# An antibody Fv at the helix and strands of a DUF1659 protein

The starting design is an antibody Fv whose loops sit across a helix and the neighbouring strands of its target, a DUF1659 domain-containing protein from an unclassified Selenomonas. Every structure and outcome here is a model's prediction, not an experimental result.

Target sequence: MAKRKDNTTKLIFKVVIGQTADGKEKLAQRTYSNINAELTDDQFYAVARALAEFQTGTVSAYIRQDASSIVA

Starting design: VH: QVQLVQSGAEVKKPGASVKVSCKASGYTFTNYYIHWVRQAPGQGLEWMGTINPDDGETNYAQKFQGRVSMTRDTSTSTVYMELSSLRYEDTAVYYCARFNIGQETFDGGGGGELGSYWGQGTLVTVSS VL: QSVLTQPASVSGSPGQSITISCTGTSSDIGLYIIFSWYQQHPGKAPKLMIYEVSKRPSGVSSRFSGSKSGNTASLTISGLQAEDEADYYCFSIDLTAPRVFGGGTKLTVL

In silico complex, binder last:
Amino acid sequence: MAKRKDNTTKLIFKVVIGQTADGKEKLAQRTYSNINAELTDDQFYAVARALAEFQTGTVSAYIRQDASSIVA
Amino acid sequence: QVQLVQSGAEVKKPGASVKVSCKASGYTFTNYYIHWVRQAPGQGLEWMGTINPDDGETNYAQKFQGRVSMTRDTSTSTVYMELSSLRYEDTAVYYCARFNIGQETFDGGGGGELGSYWGQGTLVTVSS
Amino acid sequence: QSVLTQPASVSGSPGQSITISCTGTSSDIGLYIIFSWYQQHPGKAPKLMIYEVSKRPSGVSSRFSGSKSGNTASLTISGLQAEDEADYYCFSIDLTAPRVFGGGTKLTVL
């Protein structure tokens, strides 16, 4: 029976860094590995909000990316 | 060069208020939160709170909730920290600081200057 | 309340390696990813020495290194020199008491 194993979580910010020539927001991505995979989404969001205070740029999106190995 | 220049030392009586200014230069003022950290004589560093100069949003440490107010003036690139109902224990050096220290990987440019930049500190003495 | 616990003091002789520990009360939270270390000489503002647990900003000597195991972070200074004598503070974010400094460690070089 297959199981999930080695669960990992990344926090990904989309950060506004300017505008494109047609006036849309130009975005960059900032990734933090090694986020505790057992955090609830509420806890994850609280971590992400606090972390944003210690970096540059306006965060336009907070993304949680979870990954697992599938083993027998 | 990034600089944070603070207002001068203050002497206050218990129960009064103090307002410390922090003028930023050398970078885009609204791109970074400004934090306030104090240090009582012979003691460690204590985080008080932060302000986003872009929209004026603040977050305060629970200990200071109700006594601290942080504001900014984007036209002068200046933030202010006001601490009310002063006690003898509030005697400390008050620092403003800008941080960019959470940058594991960054893609697409615009990561800003890594580091921490601190004002010179403002001594506030609370005495009778 | 969350506390980052550091030893009050450590000492070493010139040329030795020393390690300063910083232990959180809530172990296992991903908040320690912005774990950073600050050096403060008397009368001066703190200086960032280590960010993101183990990374050095430019201009900081490679004698300074950082690591983490569980809820304990460590700052190691190799080749100890007289100018390393200072107070050292760890800093991290905690879900229960976000934005917290450790109590500080006085390093004496004998």

Residues are numbered sequentially along each chain, without an antibody numbering scheme. The light chain lies against a nonpolar face of the target helix, made of V47, A50, L51 and F54. Target E53 forms a salt bridge with light-chain R99 and hydrogen bonds with heavy-chain H35 and N59. The long heavy-chain CDR-H3 loop reaches from target F54 to the strand around target Q29.

## The nonpolar face of the helix

Round 1. Where heavy-chain G102L is made, the binder's predicted affinity climbs. Glycine, in CDR-H3, only grazes target Y32 and F54, whereas leucine rests against target L51 and F54, probably burying nonpolar surface that glycine cannot cover. Nearby contacts rearrange: heavy-chain T105 and F106 meet target Y32, and heavy-chain D107 loses its backbone hydrogen bond to target Q29. The mutation is carried forward.

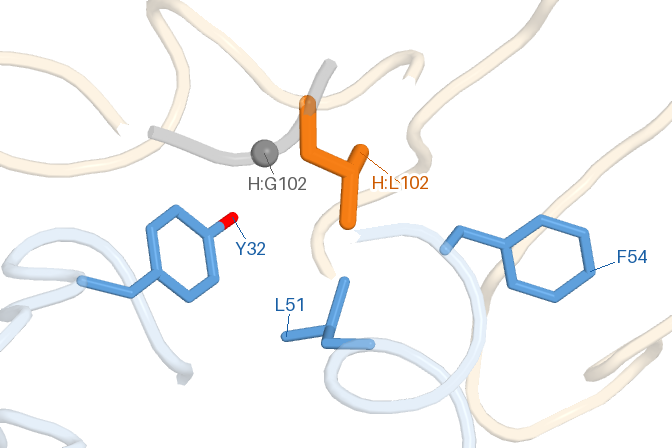
Heavy-chain G102L, with the old residue in gray, the new in orange, and target Y32, L51 and F54 in blue. The close-ups each come from a single predicted structure, whose polar contacts are dashed; the text counts only contacts that most of the models share.

Round 2. If the binder undergoes light-chain I93F and R99L, both in CDR-L3, its complex is predicted to form far less readily. Phenylalanine keeps isoleucine's contacts with target A50 and L51 but loses F54. Leucine reaches target F54 but gives up arginine's salt bridge to target E53. The binder shifts, and heavy-chain H35 also lets go of that glutamate. Added bulk, lost charge or both could be responsible.

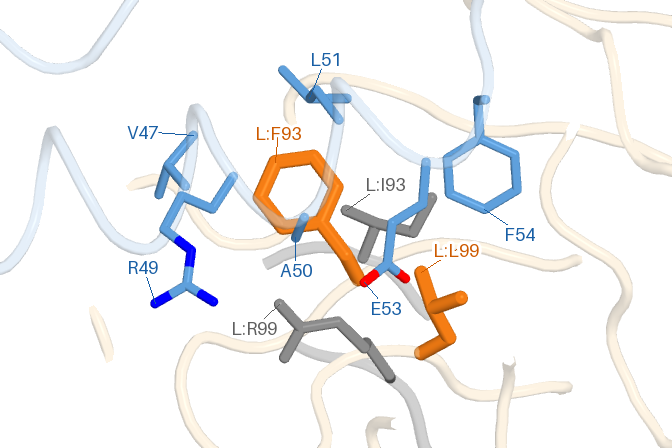
Light-chain I93F and R99L beside target V47, R49, A50, L51, E53 and F54.

Round 3. The variant with heavy-chain L102I and light-chain I93G shows greatly reduced predicted binding. The new isoleucine still touches target L51 and F54 and adds target Y32. Glycine, however, keeps none of light-chain I93's hold on target A50, L51 and F54, and the binder moves. The contacts point toward a gap left against the helix, though neither mutation is tested alone.

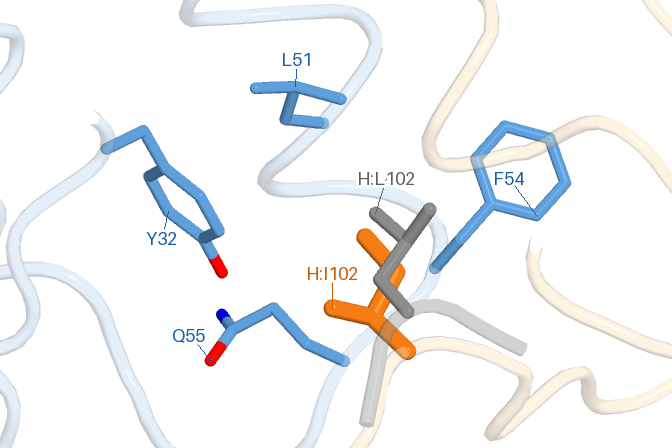
Heavy-chain L102I beside target Y32, L51, F54 and Q55.

## The end of the helix and the adjoining loop

Round 4. Judged against the best design so far, heavy-chain T50R confers sharply diminished predicted binding. Threonine, in CDR-H2, lies against target E53, and arginine adds a salt bridge to it. Yet the binder is displaced, and heavy-chain N52 and D54 lose their hydrogen bonds to target T58. The likely problem is room: even a complementary charge can disrupt a site that is already closely surrounded.

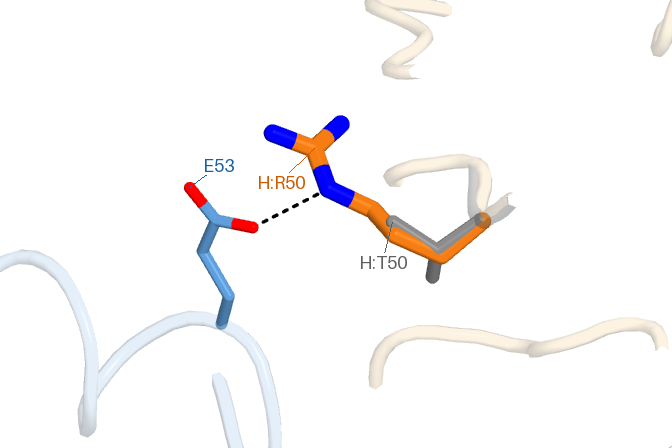
Heavy-chain T50R at target E53, with the old binder laid onto the new pose.

Round 5. Where heavy-chain G112P and light-chain I34S are made, predicted affinity drops. Proline, in CDR-H3, settles against target T56, which glycine only brushes. Serine, in CDR-L1, loses isoleucine's faint contacts with target Y32 and L51. Proline may restrict the loop's shape, or serine may suit these nonpolar surroundings poorly; the pair cannot separate the two.

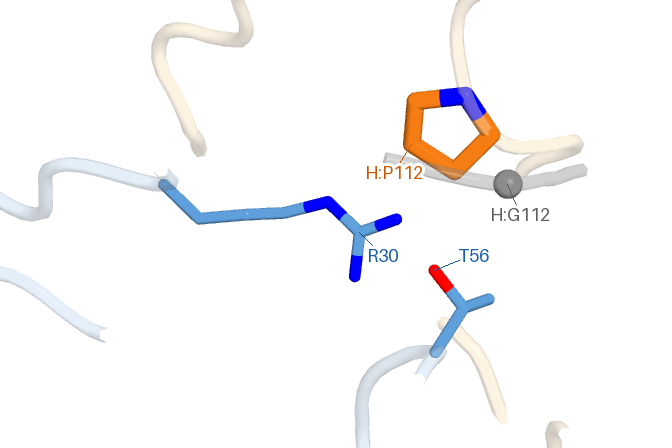
Heavy-chain G112P near target R30 and T56, with the old binder laid onto the new pose.

## CDR-H3 along the target strand

Round 6. If the binder undergoes heavy-chain D107G, its complex is expected to form about as readily. In the best design so far, this aspartate lies against target T31, pairs with its backbone and hydrogen-bonds to target S33. Glycine keeps only a glancing contact with T31. Those bonds may bring little net benefit, as is common when water can take a partner's place. The mutation is not kept.

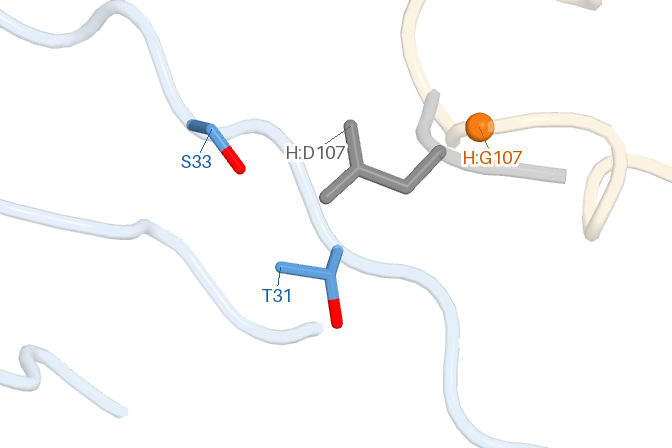
Heavy-chain D107G beside target T31 and S33.

Round 7. The heavy-chain D107S variant shows essentially unchanged predicted binding. Serine preserves the backbone hydrogen bond with target T31 but drops the packing there and the bond to target S33. Together with the glycine result, this suggests that the aspartate side chain is dispensable. With nothing gained, it stays.

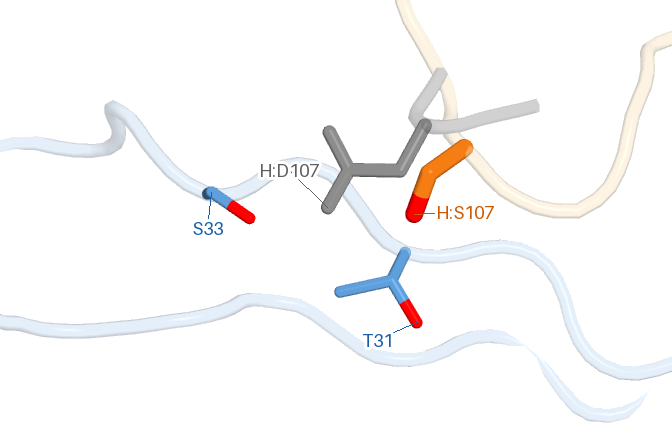
Heavy-chain D107S beside target T31 and S33.

## Along the helix, from target Q43 to F54

Round 8. Judged against the best design so far, heavy-chain I101T with light-chain L95Y confers no real change in predicted binding. Threonine, in CDR-H3, loses isoleucine's packing against target F54 but keeps the backbone hydrogen bond to it. Tyrosine, in CDR-L3, retains leucine's contact with target Q43 but not V47. Both lost contacts may be minor, or the two effects may cancel. Neither mutation is adopted.

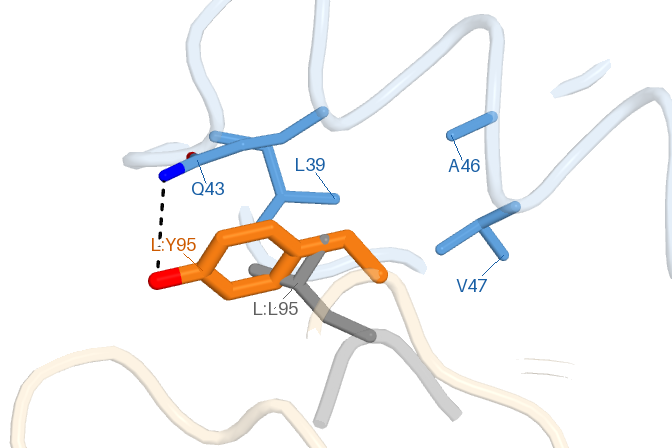
Light-chain L95Y near target L39, Q43, A46 and V47.

Round 9. Where heavy-chain N100T and light-chain I93W are made, predicted affinity falls steeply. Asparagine, in CDR-H3, rests on target T56, while threonine merely skims that region. Tryptophan meets target V47 in place of A50, L51 and F54, perhaps because it cannot fit where isoleucine sits. Larger and smaller replacements for light-chain I93 have now all accompanied large losses, though always alongside another mutation.

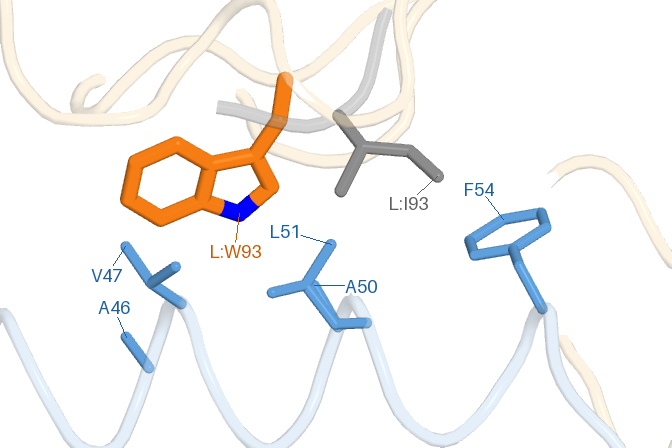
Light-chain I93W near target A46, V47, A50, L51 and F54.

Round 10. If the binder undergoes light-chain R99K, its complex is predicted to form less readily. Lysine keeps the salt bridge to target E53 and touches target F54, but loses arginine's packing against target A50 and E53. Charge alone therefore seems insufficient. Arginine's broad, flat tip probably fits this site better than lysine's compact amino group.

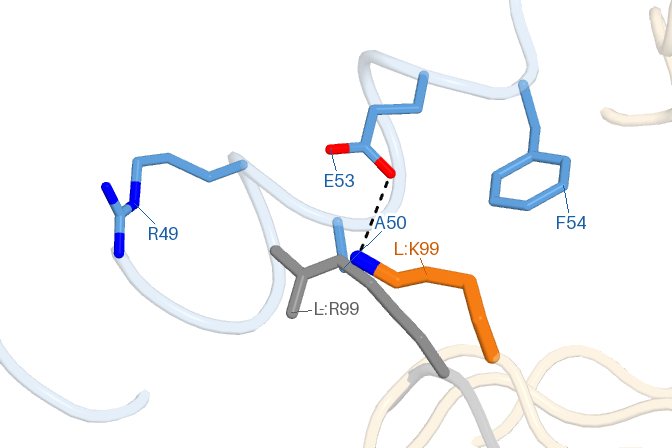
Light-chain R99K beside target R49, A50, E53 and F54.

Round 11. The heavy-chain H35N variant shows much weaker predicted binding. Histidine, in CDR-H1, hydrogen-bonds to the backbone of target E53 and lies against target E53 and F54. Asparagine makes no lasting contact, and the binder changes position. Although it can also form hydrogen bonds, it probably lacks the reach and ring surface needed here.

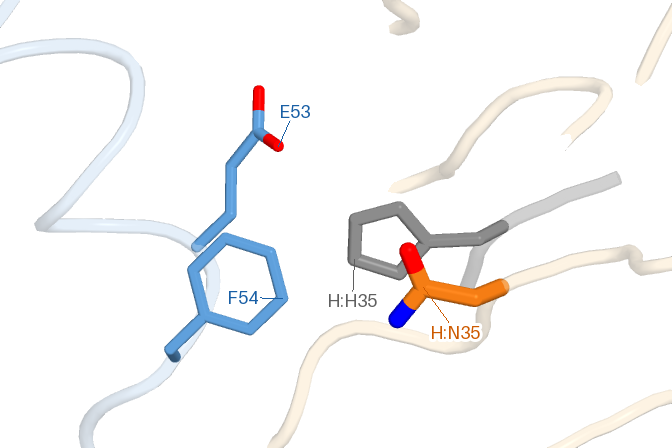
Heavy-chain H35N beside target E53 and F54.

## CDR-H3 between helix and strand

Round 12. Judged against the best design so far, heavy-chain L102D with light-chain Y32E confers greatly diminished predicted binding. Aspartate abandons leucine's contacts with target L51 and F54 for a salt bridge to target R30, contact with Q55 and a hydrogen bond to the T56 backbone. Glutamate, in CDR-L1, loses tyrosine's contact with target I35, and the binder shifts. The new polar bonds apparently cannot repay the nonpolar packing lost across the two sites.

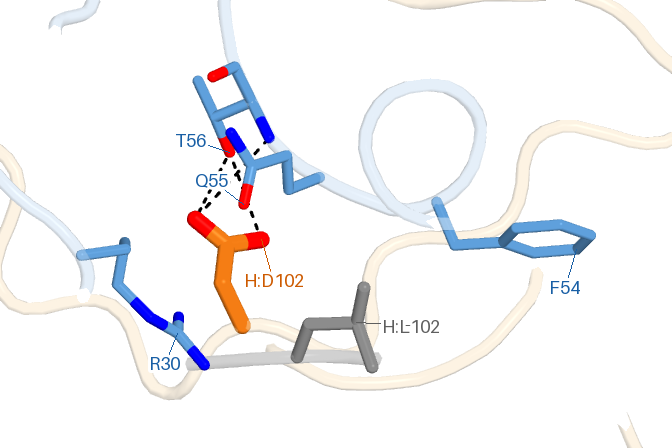
Heavy-chain L102D near target R30, F54, Q55 and T56, with the old binder laid onto the new pose.

Round 13. Where heavy-chain I101H and D107K are made, predicted affinity declines. Histidine retains isoleucine's packing and backbone bond with target F54. Lysine loses aspartate's bonds to target T31 and S33 and only grazes target A28 and Q29. Since glycine sheds those same bonds without penalty, these contacts do not readily explain the decline.

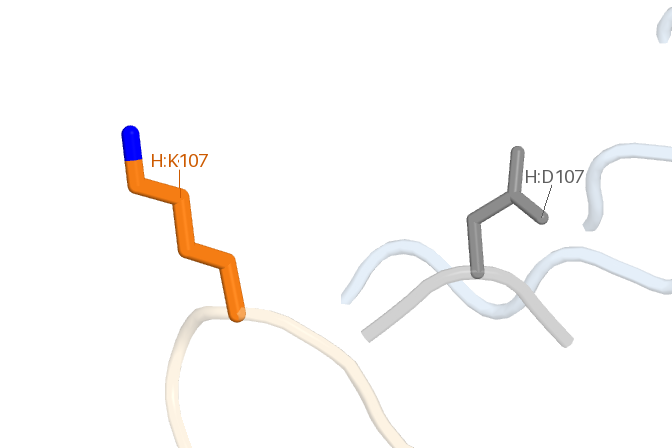
Heavy-chain D107K, with the old binder laid onto the new pose and no target residue close enough to draw.

## The heavy chain around target T56 and T58

Round 14. If the binder undergoes heavy-chain D54Y and E104G, its complex is predicted to form more readily. Tyrosine, in CDR-H2, gives up aspartate's hydrogen bond to target T58 but still lies against it, while reaching target V16 and hydrogen-bonding to target E25. In CDR-H3, glutamate has no stable target contact, and glycine lightly touches target T31 and Y32. Nearby, heavy-chain Q103 gains a hydrogen bond to target R30, while heavy-chain L102 meets target Y32 and trades its packing on target F54 for a backbone bond.

Tyrosine may help by extending the interface over the strands, and glycine by letting the loop settle. Neither can be credited alone, and both are carried forward.

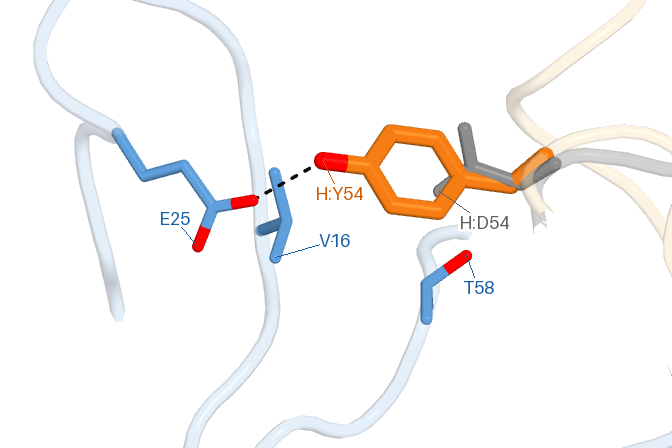
Heavy-chain D54Y beside target V16, E25 and T58.

Round 15. The heavy-chain Y32F variant shows about the same predicted binding. This CDR-H1 ring still rests on target T56, but removing its hydroxyl removes the hydrogen bond to that residue. The bond appears to contribute little, and tyrosine is retained.

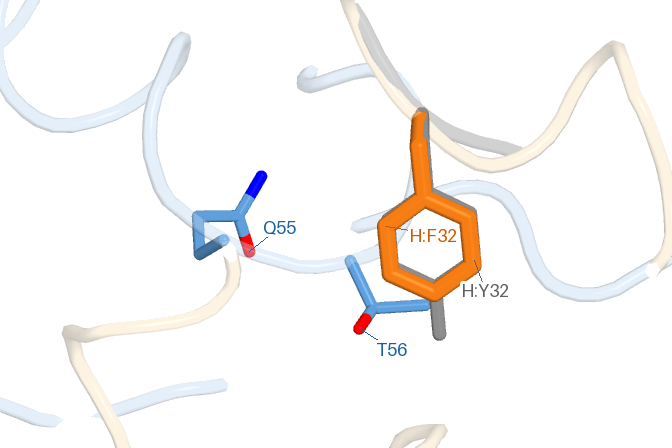
Heavy-chain Y32F beside target Q55 and T56.

## The whole interface

The best design overall carries heavy-chain D54Y, G102L and E104G, with the light chain unchanged. It is predicted to bind far better than the starting design, and its interface is modelled with confidence.

Final design: VH: QVQLVQSGAEVKKPGASVKVSCKASGYTFTNYYIHWVRQAPGQGLEWMGTINPYDGETNYAQKFQGRVSMTRDTSTSTVYMELSSLRYEDTAVYYCARFNILQGTFDGGGGGELGSYWGQGTLVTVSS VL: QSVLTQPASVSGSPGQSITISCTGTSSDIGLYIIFSWYQQHPGKAPKLMIYEVSKRPSGVSSRFSGSKSGNTASLTISGLQAEDEADYYCFSIDLTAPRVFGGGTKLTVL

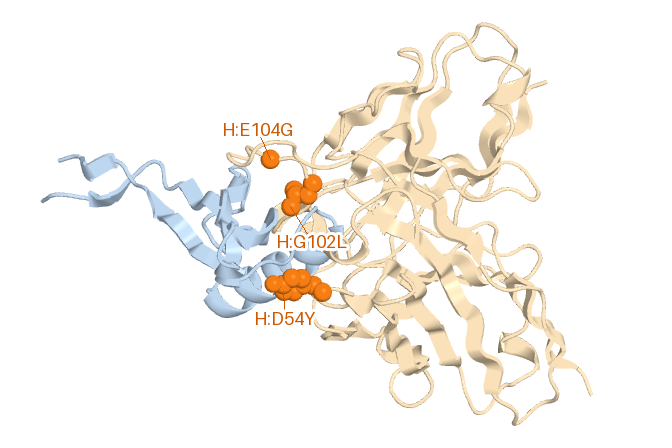
The whole final complex, with the target in pale blue, the binder in pale orange and the side chains that differ from the start as orange spheres.

The predictions favor well-fitted nonpolar side chains over target A50, L51 and F54. Leucine at heavy-chain 102 has the most direct support, and isoleucine at light-chain 93 is suggested by paired mutations. Around target E53, they favor histidine at heavy-chain 35, arginine at light-chain 99 and the compact threonine at heavy-chain 50. Toward the strands, they favor tyrosine at heavy-chain 54 together with glycine at heavy-chain 104. Heavy-chain 107 tolerates glycine or serine, and heavy-chain 32 can do without its hydroxyl.

They argue against crowding target E53 or shortening its histidine and arginine partners. With less certainty about the individual mutations, they also disfavor resizing light-chain I93 and placing acids at nonpolar contacts. An extra salt bridge is not favored when it comes at the cost of the binder's fit on the helix.